Substitutions in a nanobody against the ribonuclease P protein component

The target is the ribonuclease P protein component from Thermodesulfobacteriota.

Target sequence: MSKVKNYPLPGAARVKTGKEFAEIRRRGRLFRTPHFLVYVHKNGTSQSRLGLTVSRKVGNAVKRNRVKRLLRECYRIHLQKQMVGYDLSIIARSGAHLLSFAQVVPELQERLGGKKV

Starting nanobody, numbered sequentially rather than by an antibody scheme: QVQLVESGGGSVQAGGSLRLSCVASGDINDDWAVGWFRQAPGKEREGVAALDGVLDTTYYADSVKGRFTVSLDNAKNTVYLQMNSLKPEDTALYYCAASRDGKGLELRPEDYKYWGQGTQVTVSA

The two are predicted to dock like this:
């Protein structure tokens, strides 16, 4: 099992404010997976951005931070280039902390990679 | 499909308290936004309080902050609105509403898909 490394995103690639998160959720298209809610919204730029929310139902801070790291790594490696011009907001739900990186990647790619937003 | 049934409305003097209940016919869990809206005669329906289980966030209209509390009892599939320090201006038909797709982030009625029939609250001076 590969260890998850911390690959922080630069500030320009992060959704930053509560107003921005609310707009993405309100106006974006929802893609639902077993462990995630993924909202996708055009941002009118040449940038791809990621916002992460991990529900308290996932677990303690250690579990939540691990899920965040898995999602950032998946986004950077597998999603970011195909999502240029879009903001992605991913909300992790109950059970997400049990997933390995190898399980997270196909769960998100299958739902998102099959169609452009 | 979810059905919502409100109860607990009635008449009360200003300064009093009421607790509204909304029972859901299906499981309402952390994937749902649930909330309370009200409509006085001749006015538009307005948001009162909402609980967004997806983000674990509550929203309140400025006019009710500090007086009203929204909560959810998952075991009973029941949403509550505790209303304290009631004012005549709170008189209205109160509706319970729910949405699953996570669109009910705020107190916007258009984001909610399922609605109850309403329960009347009348606050006398």
């Amino acid at each position: 099992m590969s260890k998850v490394k911390n690959y922080p995103l630069p500030g320009a690639a992060r959704v930053k404010t509560g107003k921005e998160f609310a707009e993405i959720r309100r106006r974006g298209r929802l893609f639902r997976t077993p462990h995630f809610l993924v909202y996708v919204h055009k941002n009118g730029t040449s940038q791809s951005r990621l916002g992460l929310t991990v529900s308290r139902k996932v677990g303690n801070a250690v579990k939540r931070n691990r899920v965040k790291r898995l999602l950032r790594e998946c986004y950077r490696i597998h999603l970011q280039k195909q999502m240029v011009g879009y903001d992605l907001s991913i909300i992790a739900r109950s059970g997400a902390h049990l997933l390995s990186f190898a399980q997270v990647v196909p769960e998100l790619q299958e739902r998102l990679g099959g169609k452009k937003v | 499909q979810v059905q919502l049934v409100e109860s607990g409305g009635g008449s009360v003097q200003a300064g009093g308290s009421l607790r509204l209940s909304c029972v859901a016919s299906g499981d309402i869990n952390d994937d749902w936004a649930v909330g309370w809206f009200r409509q006085a005669p001749g006015k538009e329906r307005e948001g009162v309080a909402a609980l967004d289980g997806v983000l674990d966030t509550t929203y309140y209209a400025d006019s009710v902050k500090g007086r009203f509390t929204v909560s959810l009892d998952n075991a009973k599939n029941t949403v509550y609105l505790q209303m304290n320090s009631l004012k005549p201006e709170d008189t209205a038909l109160y509706y319970c509403a729910a949405s699953r797709d996570g669109k009910g982030l705020e107190l916007r009625p258009e984001d909610y898909k399922y609605w109850g029939q309403g329960t009347q609250v009348t606050v006398s001076a």

The structures here are computed, and every effect on binding is a judgment drawn from a prediction model's assessment of the interface, with nothing measured.

1. V54Y, in the nanobody's CDR2, is a predicted loss against the starting design. The valine rests against target R25, L37 and I91, whereas the tyrosine variant cannot be placed on the target with confidence. A small branched side chain suits this partly hydrophobic patch, and a phenol ring is probably too bulky for it.

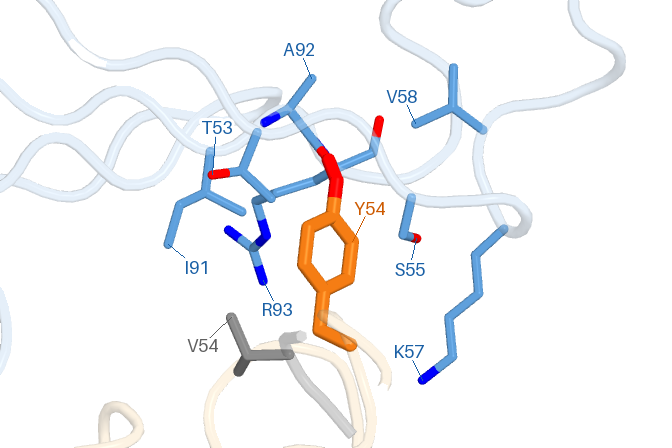
V54Y, with the old side chain in gray, the new one in orange and target residues, including T53, K57, I91 and R93, in blue. The close-ups each come from a single predicted structure, whose polar contacts are dashed; a bond that most other predictions lack is treated as absent in the text.

2. D30W in CDR1 gives a predicted loss. The aspartate lies against target K57, and with tryptophan there is no reliable binding mode. Trading a small acid for a large neutral ring may sacrifice attraction to this basic surface, though size could matter as much as charge.

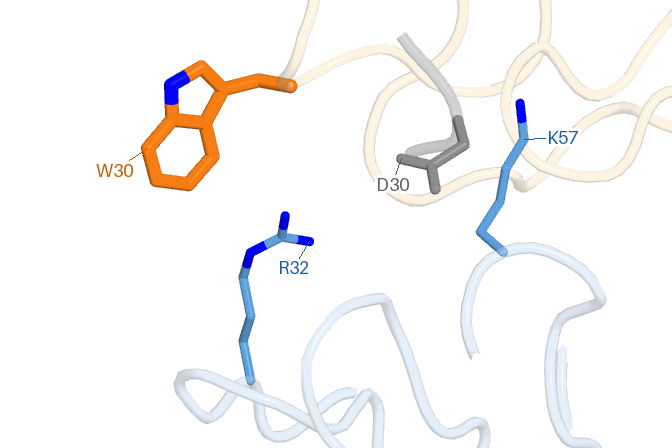
D30W laid onto the earlier design's pose, with target R32 and K57.

3. The substitution R108M, in CDR3, comes out as a predicted loss. Binder R108 leans on target R26, which brings like charges close together. Methionine would remove that repulsion, yet the modelled complex becomes uncertain. The arginine may contribute useful packing or support its own loop, but the contacts do not settle this.

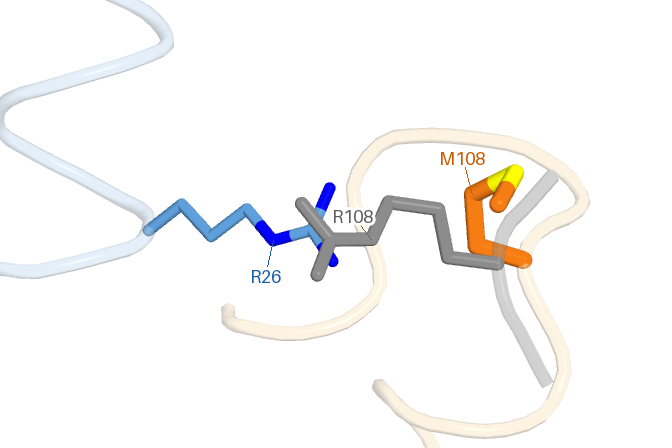
R108M beside target R26.

4. With D56T in CDR2, the result is a predicted loss, and the starting sequence remains the best design so far. Binder D56 forms a salt bridge with target R56. Threonine is polar but uncharged, so losing that pairing plausibly explains why the variant has no dependable placement.

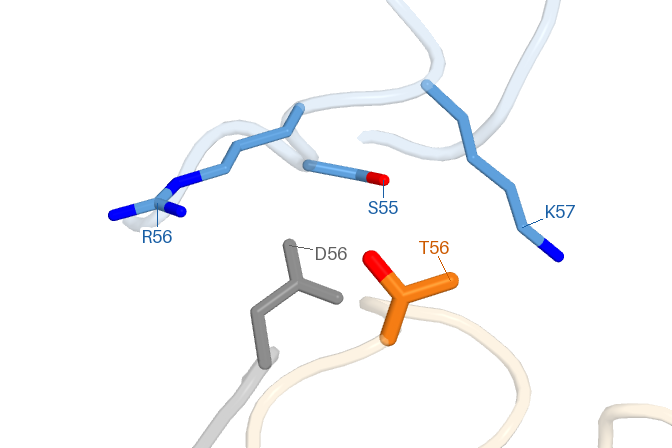
D56T with target S55, R56 and K57.

5. R100Q and G104L, made together in CDR3, bring a predicted gain. Binder R100 sits near the similarly charged target R32, while the neutral Q100 has a backbone hydrogen bond with it. Binder G104 has no consistent contact, but L104 nestles against A22 and R25 on a target helix and makes a main-chain to main-chain hydrogen bond with R25. The backbone hydrogen bond to target Y39 passes from binder D101 to G102, and binder D30 and L55 lose their packing against target K57 and R25, respectively. Less repulsion and new hydrophobic contact could both help, and this step cannot separate them. Both substitutions are carried forward.

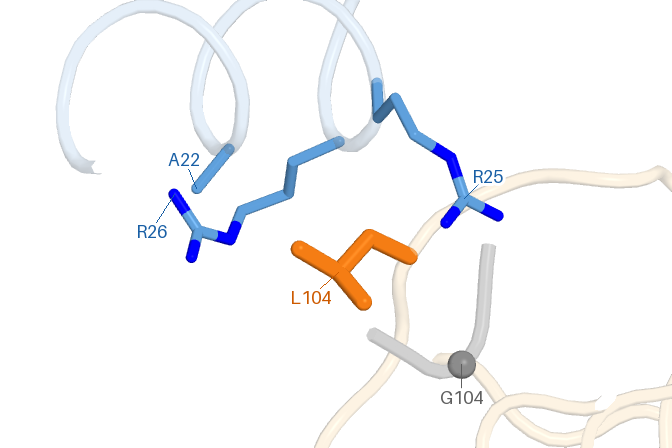
G104L with target A22, R25 and R26.

6. Pairing L55R in CDR2 with R108G in CDR3 produces a large predicted loss. Beforehand, binder L55 touches target T53 and binder R108 lies against target R26; afterwards, no trustworthy arrangement emerges. Arginine at 55 adds positive charge near a basic surface, and glycine at 108 removes a side chain and may loosen the loop. Either could be responsible.

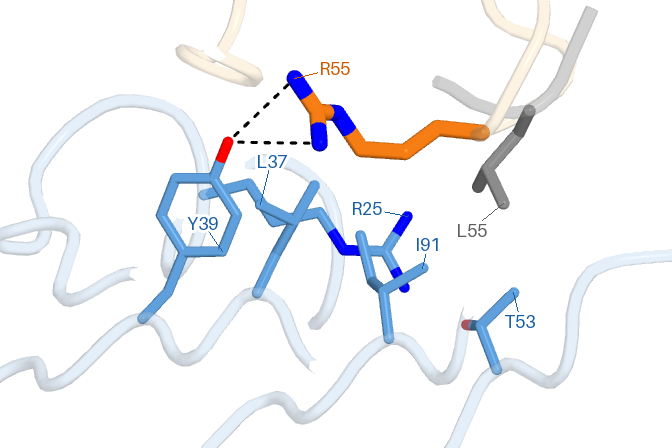
L55R with target R25, L37, Y39, T53 and I91.

7. D101S in CDR3 is a large predicted loss. The aspartate only grazes target L30 and R32, yet the serine variant cannot be positioned reliably. Such light contacts do not explain so large an effect.

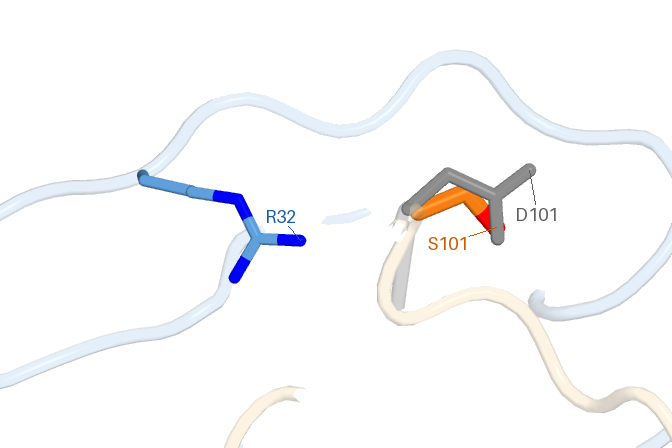
D101S beside target R32.

8. N29G in CDR1 and D52S in CDR2 together cause a large predicted loss. Binder N29 merely brushes target R32, while binder D52 has a salt bridge with target R25, and the double variant has no convincing fit. The missing salt bridge is the more obvious suspect, although a glycine could also unsettle CDR1.

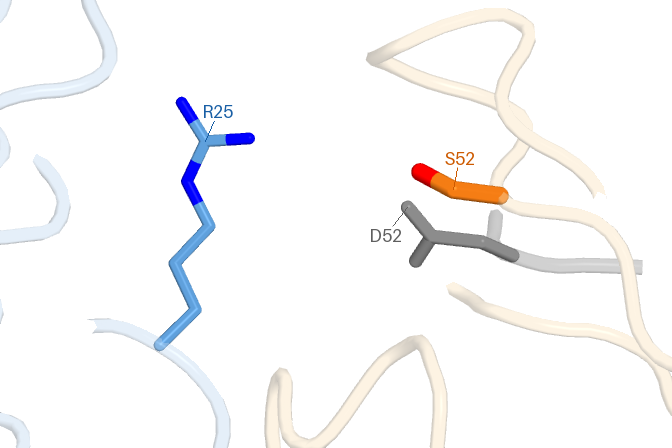
D52S beside target R25.

9. For Q100R with D101L, both in CDR3, the predicted loss is large. Binder Q100 has a backbone hydrogen bond with target R32, and binder D101 skims target L30 and R32; the variant's placement is too uncertain to read contacts from. Restoring arginine while removing an acid makes the loop more positive beside a target arginine, which is probably unfavorable, though neither change is isolated.

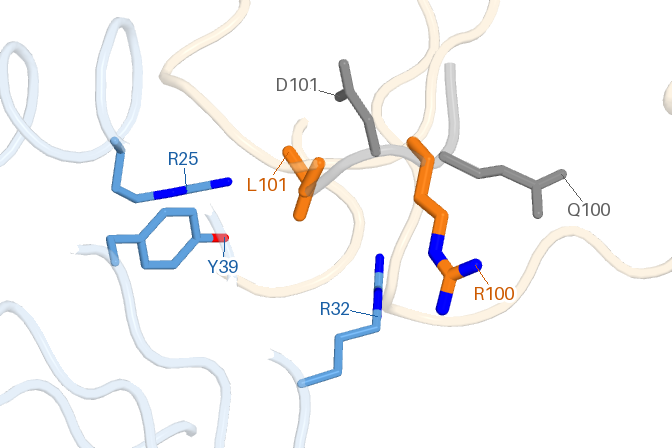
Q100R and D101L laid onto the earlier design's pose, with target R25, R32 and Y39.

10. G102N in CDR3 leads to a large predicted loss. The glycine makes backbone hydrogen bonds with target R25 and Y39, and asparagine leaves the complex poorly defined. The loop probably needs glycine's small size or unusual backbone freedom to approach this closely.

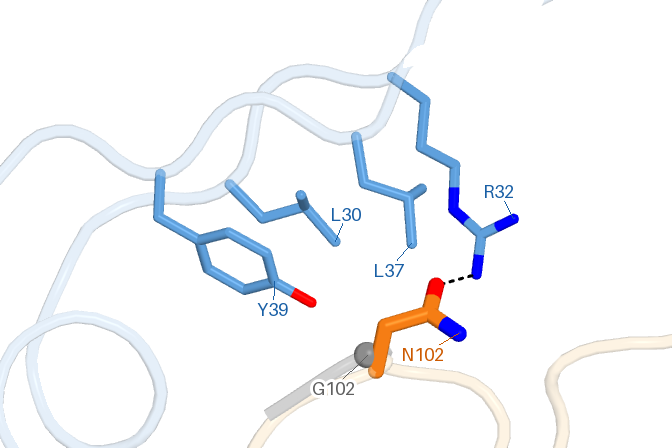
G102N with target L30, R32, L37 and Y39.

11. G53L in CDR2 yields a predicted gain and becomes part of the best design so far. Glycine and leucine alike make only glancing contact with target K57, so the site itself offers no explanation. Elsewhere, the salt bridge to target R93 moves from binder D31 to D30, and binder K103 gains a backbone hydrogen bond with target R25. Binder L104 also takes over from R108 in packing against target R26. The leucine may act indirectly, by adjusting how the loops sit.

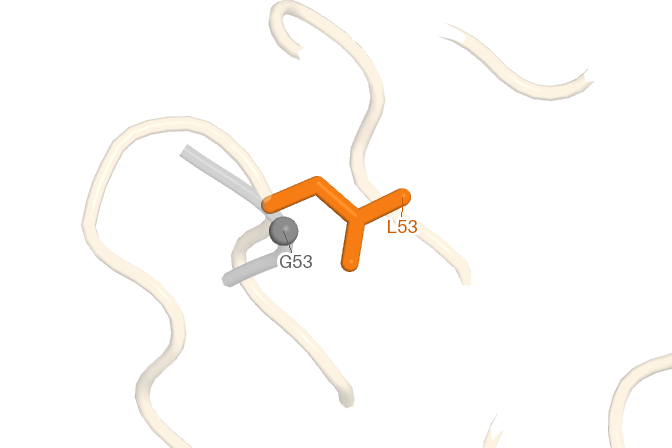
G53L, with no target residue near enough to be drawn.

12. L104E in CDR3 results in a large predicted loss. Leucine covers target A22, R25 and R26, with a main-chain hydrogen bond to R25, while the glutamate variant finds no reliable position. An acid might seem a good match for these arginines, but the site appears to prefer a nonpolar group against the alanine and the arginines' aliphatic stems.

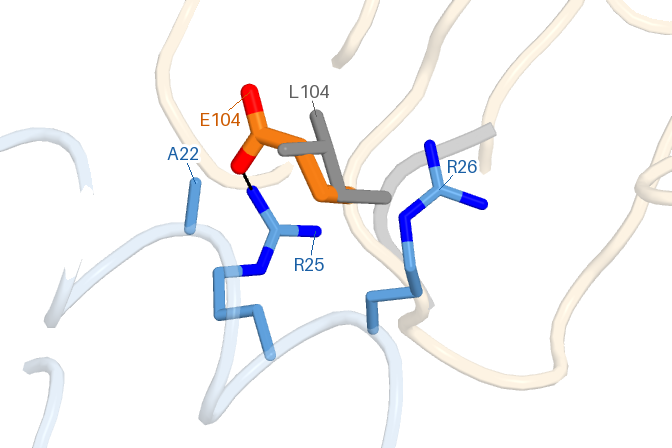
L104E with target A22, R25 and R26.

13. The CDR1 substitution D31N is a large predicted loss. Binder D31 forms a salt bridge with target R32, and with asparagine the binding mode becomes doubtful. Because the amide is nearly the same size as the acid, the negative charge is probably what matters.

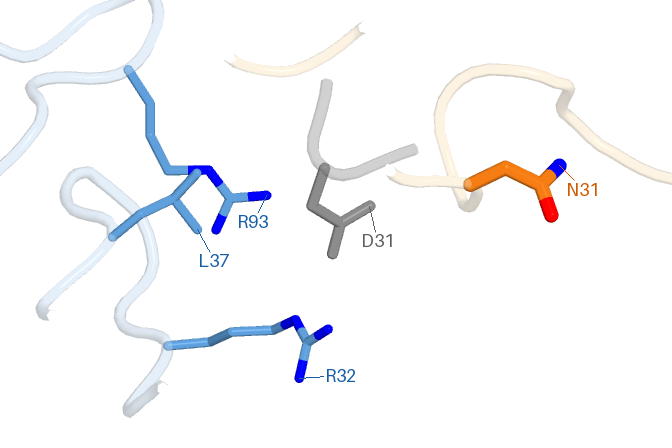
D31N laid onto the earlier design's pose, with target R32, L37 and R93.

14. D52Y in CDR2 brings a large predicted loss. The aspartate pairs with target R25, which tyrosine has no charge to do, and no credible complex is modelled. Both small serine, in step 8's pair, and bulky tyrosine fare poorly here, which points to a need for the acid.

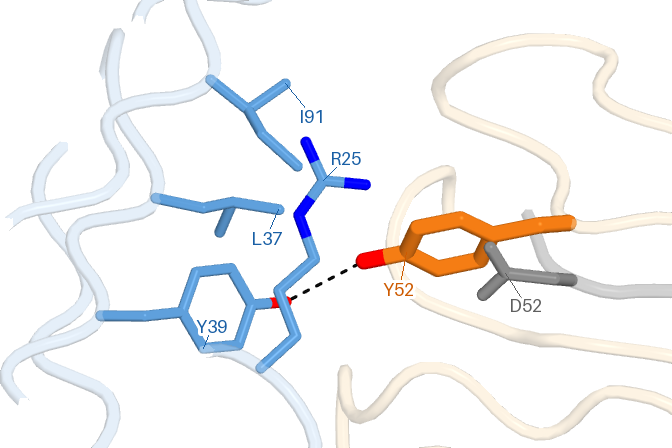
D52Y with target R25, L37, Y39 and I91.

15. D101S, now made in the design carrying L53, is a predicted gain and is kept. Where aspartate only brushes target L30 and R32, serine has a backbone hydrogen bond with R32. Binder K103 also gains a hydrogen bond to the backbone of target G28, while binder L55 loses its packing against target T53. The only sequence difference from the step 7 variant is G53L, so the effect of this CDR3 substitution seems to depend on CDR2, perhaps through how the nanobody is seated.

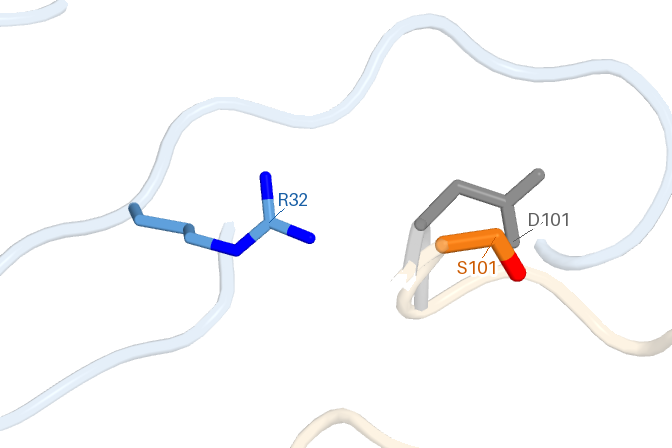
D101S with target R32.

16. L104E, repeated with S101 in place, gives a large predicted loss. Glutamate makes only faint contact with target R25 and R26, giving up leucine's packing on the helix and its main-chain hydrogen bond with R25. Binder D30 picks up packing against target R93, and binder R108 comes close to the like charge of target R26. As in step 12, the likely lesson is that charge cannot replace nonpolar contact here.

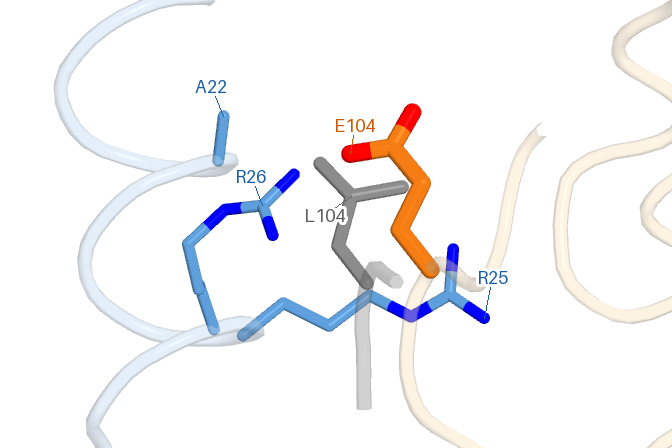
L104E alongside target A22, R25 and R26.

The best design overall comes from step 15. It carries G53L, R100Q, D101S and G104L, has a confidently modelled interface, and represents a large predicted gain over the start.

Final sequence: QVQLVESGGGSVQAGGSLRLSCVASGDINDDWAVGWFRQAPGKEREGVAALDLVLDTTYYADSVKGRFTVSLDNAKNTVYLQMNSLKPEDTALYYCAASQSGKLLELRPEDYKYWGQGTQVTVSA

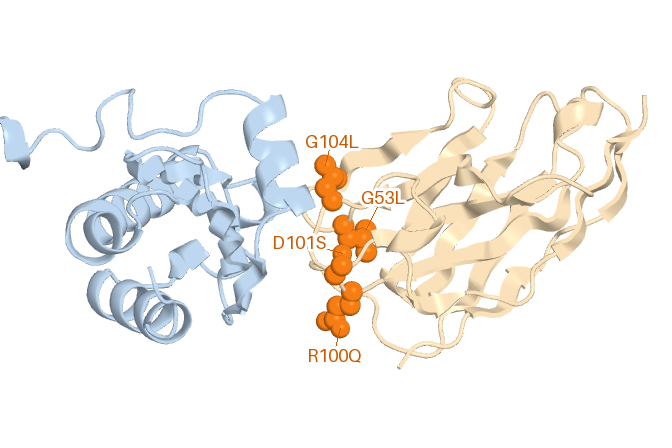
The whole final complex, with the target in pale blue, the binder in pale orange and the side chains that differ from the start as orange spheres.

Against this target, the predictions favor acids placed opposite its arginines. In the final model, binder D30, D31, D52 and E106 form salt bridges with target R93, R32, R25 and R26, respectively. The evidence is strongest for D31 and D52, while E106 is untested. Binder D56 also looks worth keeping, although its starting salt bridge is absent from the final interface.

They also favor aliphatic side chains at the packing sites: a compact V54 against target R25, L37 and I91, L55 against target I91, and L104 on the target helix at A22, R25 and R26. In CDR3, binder residues 100 to 104 engage the target largely through backbone hydrogen bonds. The preferred combination there includes neutral Q100, glycine at 102 and serine at 101, with the serine favored only alongside binder L53.

The changes to avoid in the binder, by these predictions, are large aromatics at 30, 52 or 54, loss of the acid at 31 or 52, asparagine at 102 and glutamate at 104. Arginine at 55 or 100 is suspect, though seen only in paired substitutions. Binder R108 is best left alone despite its charge, since both designs that replace it are predicted losses.